# Antibody Fv design against a MarR-type protein

Our target is an HTH marR-type domain-containing protein from Eubacteriales.

Target sequence: MDLTVNEMHLLESVEKNGDNGITISDIAEDLHITLPSVTIAINKLMKKGYVEKKRGGSDGRMVYVVLTRHGHRVNLVHHKFHEDMVSAVSGELSEEEKDVLIIGMTKLNQFFQRKIVIMEE

Starting Fv, with heavy chain (HC) and light chain (LC) each numbered sequentially: VH: EVKLEESGGGLVQPGGSMKLSCATSGFTFSDYVMDWVRQSPEKGLEWVAEILPKYLYYATYYAESVKGRFTISRDDSKRRVYLQMNTLRAEDTGIYYCTGSLYLGFYGLYWGQGTLVTVSA VL: DVVMTQTPLSLPVSLGNQASISCRSSQSLLLSNGNTYLHWYLQKPGQSPKLLIYKVSNRASGVPDRFSGSGSGTDFTLKISRVEAEDLGVYFCSQDTYRHITFGSGTKLEIK

Here is the predicted structure of the unmutated complex.
Amino acid sequence: MDLTVNEMHLLESVEKNGDNGITISDIAEDLHITLPSVTIAINKLMKKGYVEKKRGGSDGRMVYVVLTRHGHRVNLVHHKFHEDMVSAVSGELSEEEKDVLIIGMTKLNQFFQRKIVIMEE
Amino acid sequence: EVKLEESGGGLVQPGGSMKLSCATSGFTFSDYVMDWVRQSPEKGLEWVAEILPKYLYYATYYAESVKGRFTISRDDSKRRVYLQMNTLRAEDTGIYYCTGSLYLGFYGLYWGQGTLVTVSA
Amino acid sequence: DVVMTQTPLSLPVSLGNQASISCRSSQSLLLSNGNTYLHWYLQKPGQSPKLLIYKVSNRASGVPDRFSGSGSGTDFTLKISRVEAEDLGVYFCSQDTYRHITFGSGTKLEIK
Repeated sequence: MDLTVNEMHLLESVEKNGDNGITISDIAEDLHITLPSVTIAINKLMKKGYVEKKRGGSDGRMVYVVLTRHGHRVNLVHHKFHEDMVSAVSGELSEEEKDVLIIGMTKLNQFFQRKIVIMEE
Repeated sequence: EVKLEESGGGLVQPGGSMKLSCATSGFTFSDYVMDWVRQSPEKGLEWVAEILPKYLYYATYYAESVKGRFTISRDDSKRRVYLQMNTLRAEDTGIYYCTGSLYLGFYGLYWGQGTLVTVSA
Repeated sequence: DVVMTQTPLSLPVSLGNQASISCRSSQSLLLSNGNTYLHWYLQKPGQSPKLLIYKVSNRASGVPDRFSGSGSGTDFTLKISRVEAEDLGVYFCSQDTYRHITFGSGTKLEIK
């Protein structure tokens, strides 16, 4: 299914803490956006099957967002695509130029990912 | 008729290396996610590694217990998947199965017959 | 990781009788989109595991209707209404809901 640029960034933010997950407030801080915006996006991603909430903390009052298997696989594909694109161009660019190119390629890749065939049994 | 047939197992000393191969037929190999799973009396069935198909950039993922030591790969022209195992430990002993599934499907649709790996001094 | 606990570990049964195998997960497998990725496999003696039931209650192709799966959340059950000799072996539950695929320890179905 299609994911927006913002949704891909959310999945990447969730991945940073692995199996432990991340709170909605820490996602908002990481992405520099509001808590309500993160909450809306997380609810959409949960409905699409890419993330889930779980309780944690000392008495179970903390709510963490974790990746599902499908959310994890989307991140694997996204990271591999970026790695391959950077390798293809890496010999001629400075690190700053590579960073700019990665941003541009990320936007192009998201356009093309709408055309990936997803099969279910 | 779907067939998956593993080979390359045997006896190896701790610290040694071994490469497993899985030959497949009867399905469109290039569309399938391929995994390795191992089975031992002590730990039962344990997922090891997966590799996604070409249209998902051959992205890979590993269990923490094998990350950095094992490498999964595939050759779509030969319809084979491989597992290179380095720095082998006694706890890697088991029967290794290759498995196939579709990307957004559920795990473990097709299984091979297994190949025994014994890591012993 | 999600721990999958099966009971019993050994289940002796007379041919023709009902068998019931339990699988419990350490976390809910119910996703907010309604999916539950809980599956059952049969490993016959000398063979590899073979898919029996997928997504709680769906029989794999060629699986007789005497096999049924049920459950939700953390508690799941595989039932065999009339056990036949070909049903003997080890039954595993598994989940692929989160990052890591995990399996139950197995239930050996054997003749009483």

Every structure and binding outcome here is a prediction, with no affinity measurements behind it.

## Step 1: HC Y57W and LC Y98L

For this binder, HC Y57W with LC Y98L is predicted to hinder binding severely. We always compare with the template, meaning the best design so far, which here is the starting Fv.

In the template, HC Y57 in CDR-H2 lies against the target's helical residues V77, K80 and F81, while LC Y98 in CDR-L3 rests on target V66. The variant cannot be placed reliably on the target. Tryptophan may be too bulky, or leucine may be a poor stand-in for a ring. We cannot separate the two, and we carry neither forward.

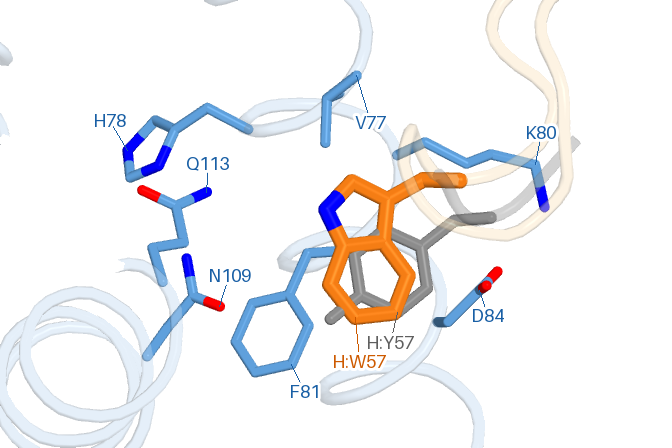
HC Y57W on the template's pose near target V77, K80 and F81, with the old side chain gray, the new one orange and target residues blue. The close-ups each come from a single predicted structure, whose polar contacts are dashed; the discussion ignores those that don't recur across predictions.

## Step 2: HC L56Q and LC D96Y

Relative to the template, HC L56Q with LC D96Y makes the Fv a far poorer predicted binder. Again we get no trustworthy complex to inspect, so look at what is removed. HC L56 makes a hydrophobic contact with target V77, and glutamine puts a polar amide there. LC D96 forms a salt bridge with target R69, and tyrosine swaps that charge for a large ring. Either could be costly, and the template stands.

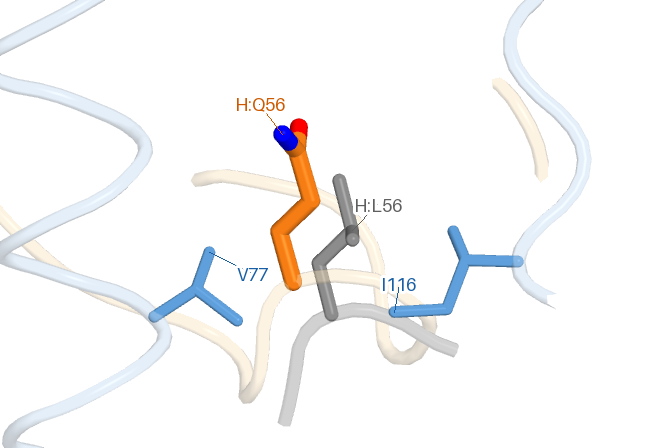
HC L56Q on the template's pose, with target V77 and I116.

## Step 3: HC L104I and LC R99Q

Once HC L104I and LC R99Q are made, the modelled interaction with the target is undermined. HC L104, in CDR-H3, leans on target H70, whereas isoleucine, which branches closer to the backbone, finds no lasting contact. LC R99 pairs with target D19 and lies against target H72, but glutamine only grazes R69 and H72.

The whole Fv shifts, and CDR-H2 gives up some of its packing on target V77 and F81. Notice how changes in two loops can reach a third. We keep neither replacement.

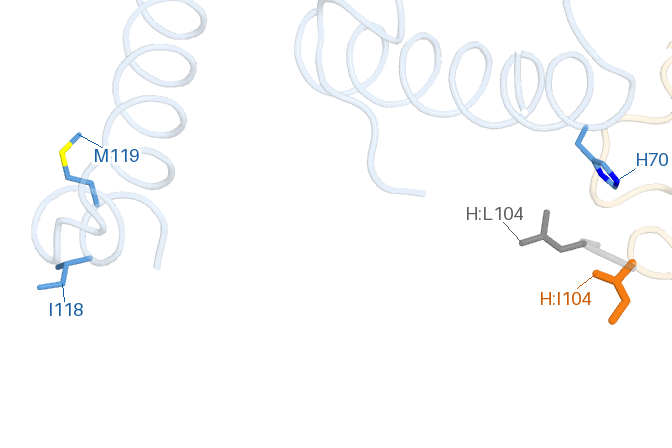
HC L104I with target H70, I118 and M119.

## Step 4: HC Y103H and LC L31W

For this binder, HC Y103H with LC L31W is expected to hinder binding. At HC 103, histidine retains the tyrosine's packing and backbone hydrogen bond to target R73, and adds another hydrogen bond. At LC 31, in CDR-L1, tryptophan covers target E52 and T68 just as leucine does.

Elsewhere, HC Y57 loses touch with target K80, though other contacts appear. The local chemistry offers no clear explanation for the decline, and the template is unchanged.

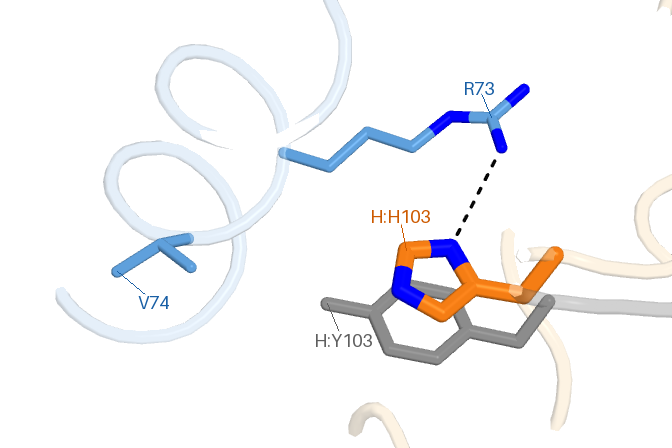
HC Y103H with target R73 and V74.

## Step 5: HC Y55L and LC R99L

Compared with the template, HC Y55L with LC R99L gives a poorer predicted binder. HC Y55 rests on target I116, which the smaller leucine merely brushes. Leucine at LC 99 still meets target H72 but cannot form the salt bridge to D19.

Meanwhile, HC Y57 comes away from target V77 and F81, and HC A59 from K80. That loosening along the helix may matter as much as either local loss. We set both replacements aside.

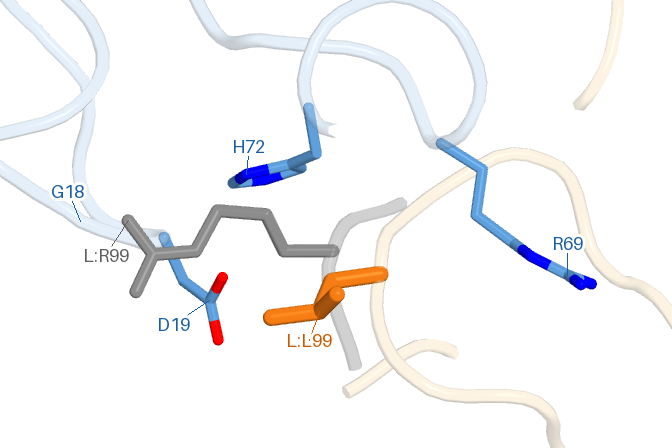
LC R99L with target D19, R69 and H72.

## Step 6: HC G105A and LC R99K

With HC G105A and LC R99K in place, the predicted interaction is strengthened, and this becomes our template.

You would hardly guess it from the contacts. HC G105 has a backbone hydrogen bond to target R69, while alanine only skims R69 and H70. Lysine at LC 99 keeps the positive charge and the contact with target H72, but shows no salt bridge to D19 in this model. The visible gain is HC A59 settling against target V77. Perhaps alanine, being less flexible than glycine, steadies CDR-H3, but we cannot credit either replacement alone.

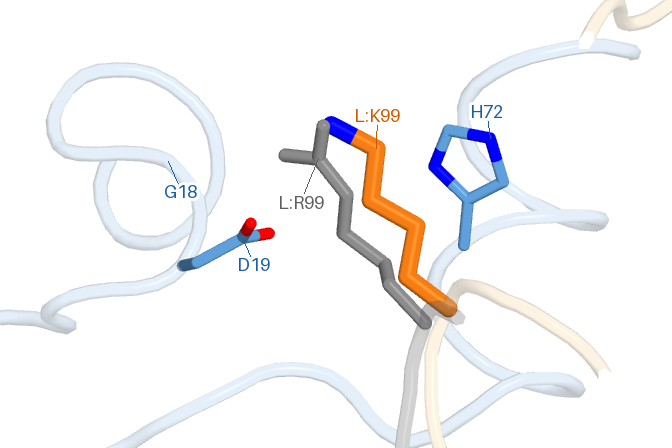
LC R99K with target G18, D19 and H72.

## Step 7: LC H100P and LC I101P

For this binder, LC H100P with LC I101P is predicted to help binding, so both prolines join the template. LC 100 makes no sustained target contact as either residue, and LC 101 lies against target R69 before and after.

The differences are elsewhere. HC F106 now packs against target R69 and R73, and HC Y57 gains a backbone hydrogen bond to K80, although LC Y98 leaves V66. Proline restricts the backbone, so a reasonable inference is that the pair holds CDR-L3 in a shape that lets the heavy chain sit better.

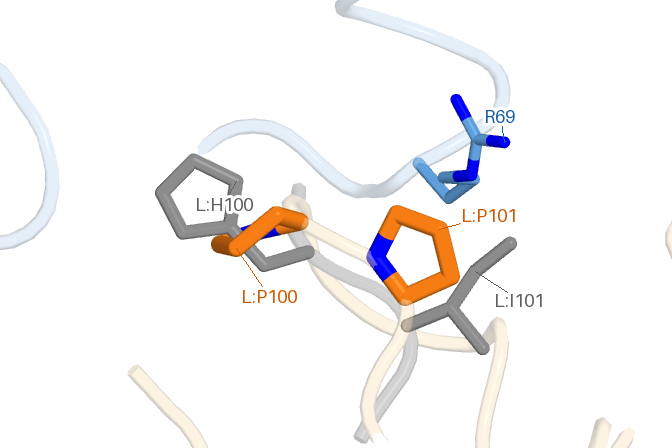
LC H100P and LC I101P with target R69.

## Step 8: LC S32D and LC D96N

Relative to the template, LC S32D with LC D96N makes a much poorer predicted binder, with no dependable pose. LC S32 touches target M46 and hydrogen-bonds to E52, on a target strand. Aspartate would bring a negative charge right up to that glutamate, so repulsion is plausible. Asparagine at LC 96 keeps roughly the shape of aspartate but lacks the charge that pairs with target R69. Neither is retained.

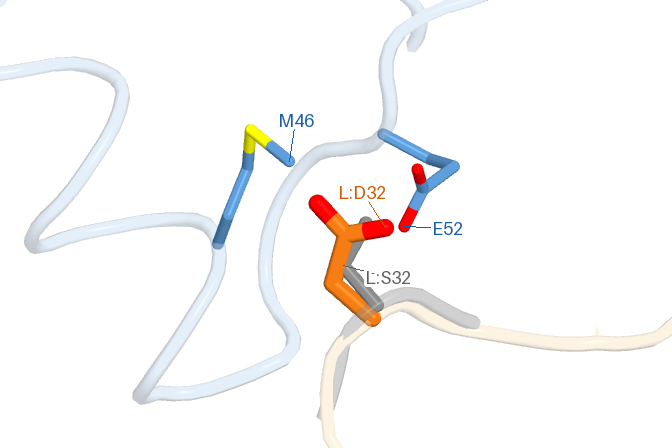
LC S32D on the template's pose, with target M46 and E52.

## Step 9: HC F106W and LC D96N

Once HC F106W and LC D96N are made, the computed interaction is weakened. Tryptophan at HC 106 touches the same target residues as phenylalanine, namely R69, H70 and R73. LC N96 stays against R69, with a hydrogen bond replacing the salt bridge.

HC V33 also loses target R73, and HC Y57 loses its backbone bond to K80. The larger ring may nudge the heavy chain out of position, or the missing charge may contribute. We stay with the template.

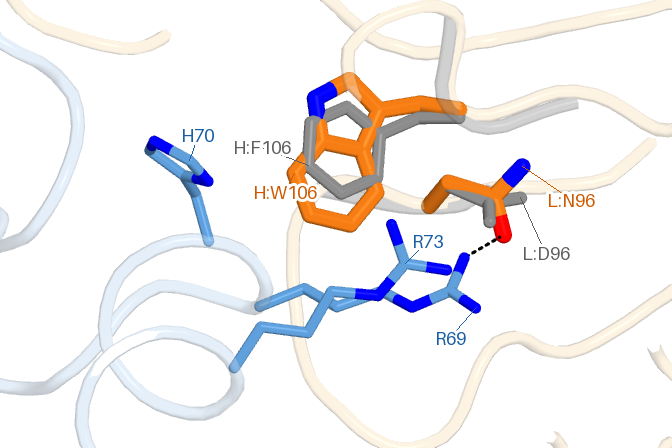
HC F106W and LC D96N with target R69, H70 and R73.

## Step 10: HC Y103F and HC L104I

For this binder, HC Y103F with HC L104I is predicted to hinder binding. Phenylalanine keeps the tyrosine's backbone bond and packing with target R73, and also reaches H70. Isoleucine, however, gives up the leucine's contact with target H70 and only grazes E120. The contacts from HC V33 and Y57 that disappear in step 9 disappear here too.

As in step 3, isoleucine leaves H70 and the design declines. That suggests leucine's shape matters at HC 104, though the replacement never comes alone. Both are dropped.

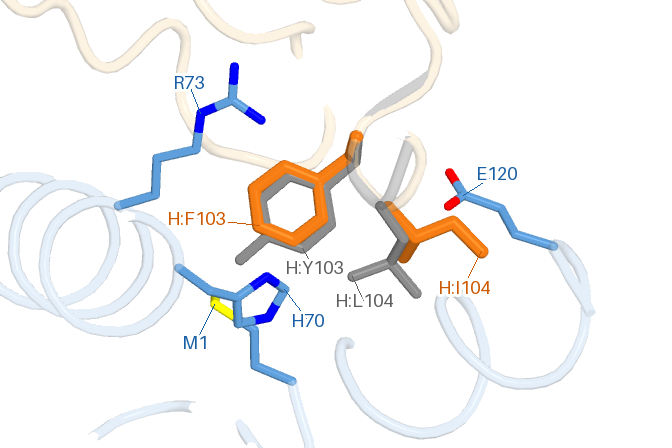
HC Y103F and HC L104I with target M1, H70, R73 and E120.

## Step 11: HC L56F and LC D96T

Against the template, HC L56F with LC D96T yields a far poorer predicted binder. Phenylalanine at HC 56 keeps target V77 and extends to Q113 and I116. Threonine at LC 96 touches target R69 without a salt bridge, and R69 pairs with HC D35 instead.

But HC Y57 and A59 both lose interactions with target K80, and HC V33 loses R73. The ring's extra reach may displace its neighbours, or threonine may seat R69 poorly. The template holds.

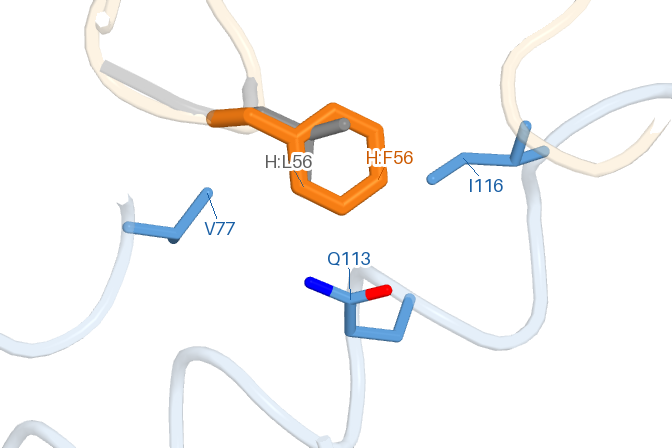
HC L56F with target V77, Q113 and I116.

## Step 12: HC Y103N and HC G108L

After HC Y103N and HC G108L, the modelled interaction is strengthened, and we carry both into the template. Asparagine at HC 103 keeps the backbone bond to target R73 and trades ring packing for an additional hydrogen bond to it. HC 108 has no persistent target contact as glycine or leucine.

A small amide is a sensible partner for arginine. But remember that histidine also adds a hydrogen bond in step 4, where the design declines, so that bond is unlikely to be the whole story. Leucine may help by supporting CDR-H3 from within.

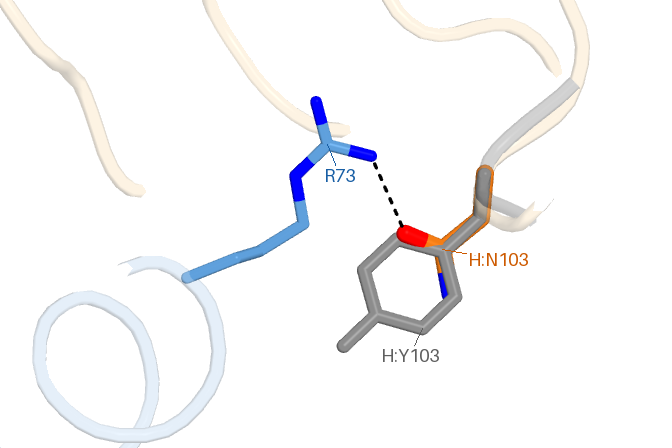
HC Y103N with target R73.

## Step 13: HC Y57P and LC Y98R

For this binder, HC Y57P with LC Y98R is expected to hinder binding badly, and no credible pose emerges. By now HC Y57 packs against target V77, K80 and F81, bonds to K80 through its backbone, and hydrogen-bonds to N109 and Q113. Proline has neither the reach nor the hydroxyl, and it constrains the loop.

LC Y98 lies across target E52, K54 and T68, where arginine would put a positive charge near K54. As in step 1, both tyrosines go together, so we cannot apportion the loss. We keep them both.

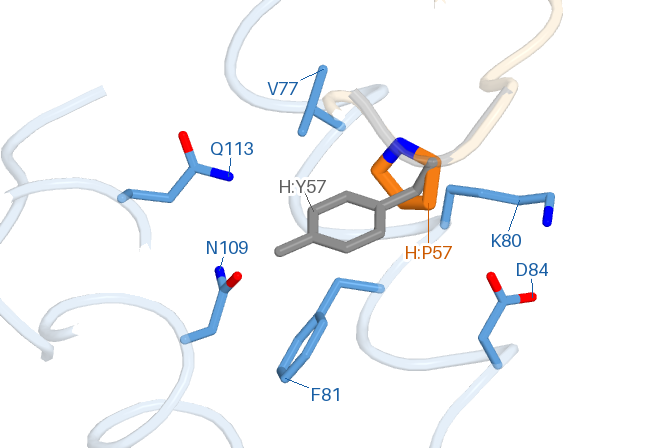
HC Y57P on the template's pose, with target V77, K80, F81, N109 and Q113.

## Step 14: HC Y55F and LC Y98W

Relative to the template, HC Y55F with LC Y98W makes an essentially equivalent predicted binder. HC Y55 has only glancing contact with target Q113 and I116, while phenylalanine packs against I116 and makes a backbone hydrogen bond to Q113. Tryptophan at LC 98 keeps target E52, K54 and T68 and spreads onto V66 and L67.

Both sites seem to accept another aromatic ring, yet the broader contact brings no evident gain. The template stays.

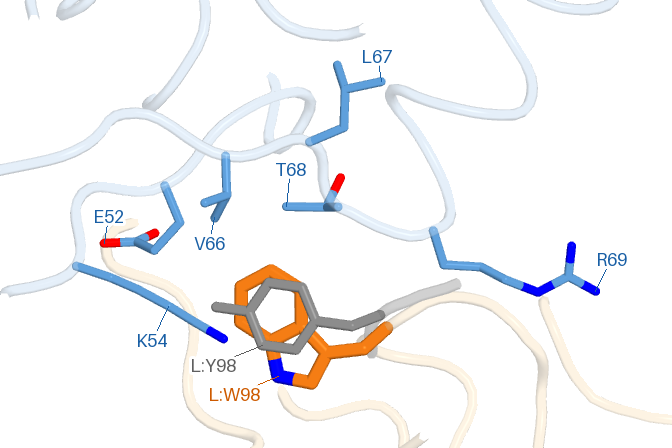
LC Y98W with target E52, K54, V66, L67 and T68.

## Step 15: LC D96N and LC K99S

Once LC D96N and LC K99S are made, the predicted interaction is preserved at about the template's level. In the template, LC D96 pairs with target R69, and LC K99 now pairs with D19. Both salt bridges go, but asparagine hydrogen-bonds to R69, serine hydrogen-bonds to target H72, and each packs against its partner.

So these charges look dispensable together, perhaps because polar contacts remain and the loop's net charge is unchanged. That turns suspicion toward LC S32D and HC F106W in steps 8 and 9, although the background differs. We keep the template.

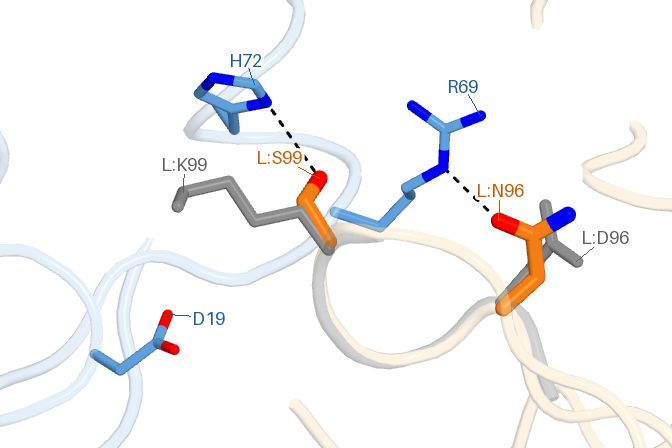
LC D96N and LC K99S with target D19, R69 and H72.

## What this target wants from a binder

The best design is the one from step 12, carrying HC Y103N, G105A and G108L with LC R99K, H100P and I101P. It has a confidently modelled interface and is predicted to bind far better than the starting Fv.

Final sequence: VH: EVKLEESGGGLVQPGGSMKLSCATSGFTFSDYVMDWVRQSPEKGLEWVAEILPKYLYYATYYAESVKGRFTISRDDSKRRVYLQMNTLRAEDTGIYYCTGSLNLAFYLLYWGQGTLVTVSA VL: DVVMTQTPLSLPVSLGNQASISCRSSQSLLLSNGNTYLHWYLQKPGQSPKLLIYKVSNRASGVPDRFSGSGSGTDFTLKISRVEAEDLGVYFCSQDTYKPPTFGSGTKLEIK

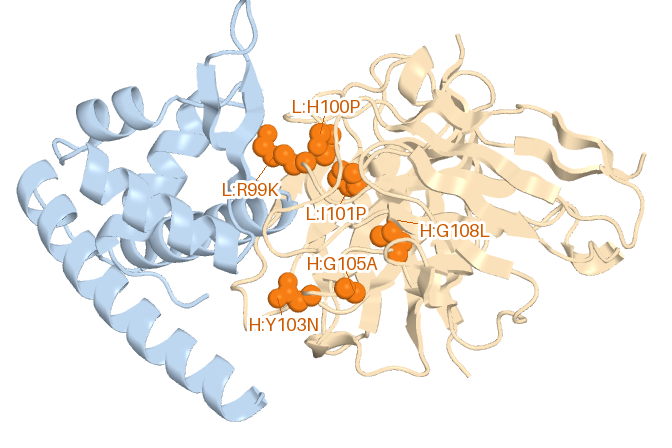
The final complex, with the target pale blue, the binder pale orange and the side chains that differ from the start as orange spheres.

The predictions favor a binder built around target R69 and R73, with acidic, polar and packing partners for both. HC E50 forms salt bridges to each. R69 also meets LC D96, the LC T97 backbone and LC P101, while R73 meets HC N103, V33 and L52. Beside them, the models favor phenylalanine at HC 106 and leucine at HC 104, against target H70.

Further along, target L76, V77, K80 and F81 are covered by the hydrophobic and aromatic side chains of HC L56, Y57, A59 and Y61, and the better designs keep Y57 engaged. On the light chain, the predictions favor an aromatic at 98 and a small neutral hydrogen-bonding residue at 32, facing target E52. LC 96 and 99 accept either the aspartate and lysine pair or asparagine and serine. Prolines in CDR-L3 and replacements for glycines in CDR-H3 accompany the predicted gains, possibly by steadying those loops.

Since the replacements all come in pairs, the warnings are inferences. The predictions argue against an acid facing target E52, tyrosine or threonine at LC 96, isoleucine at HC 104, larger side chains at HC 56 or 106, and disturbing the hold of HC L56 and Y57 on the target helix.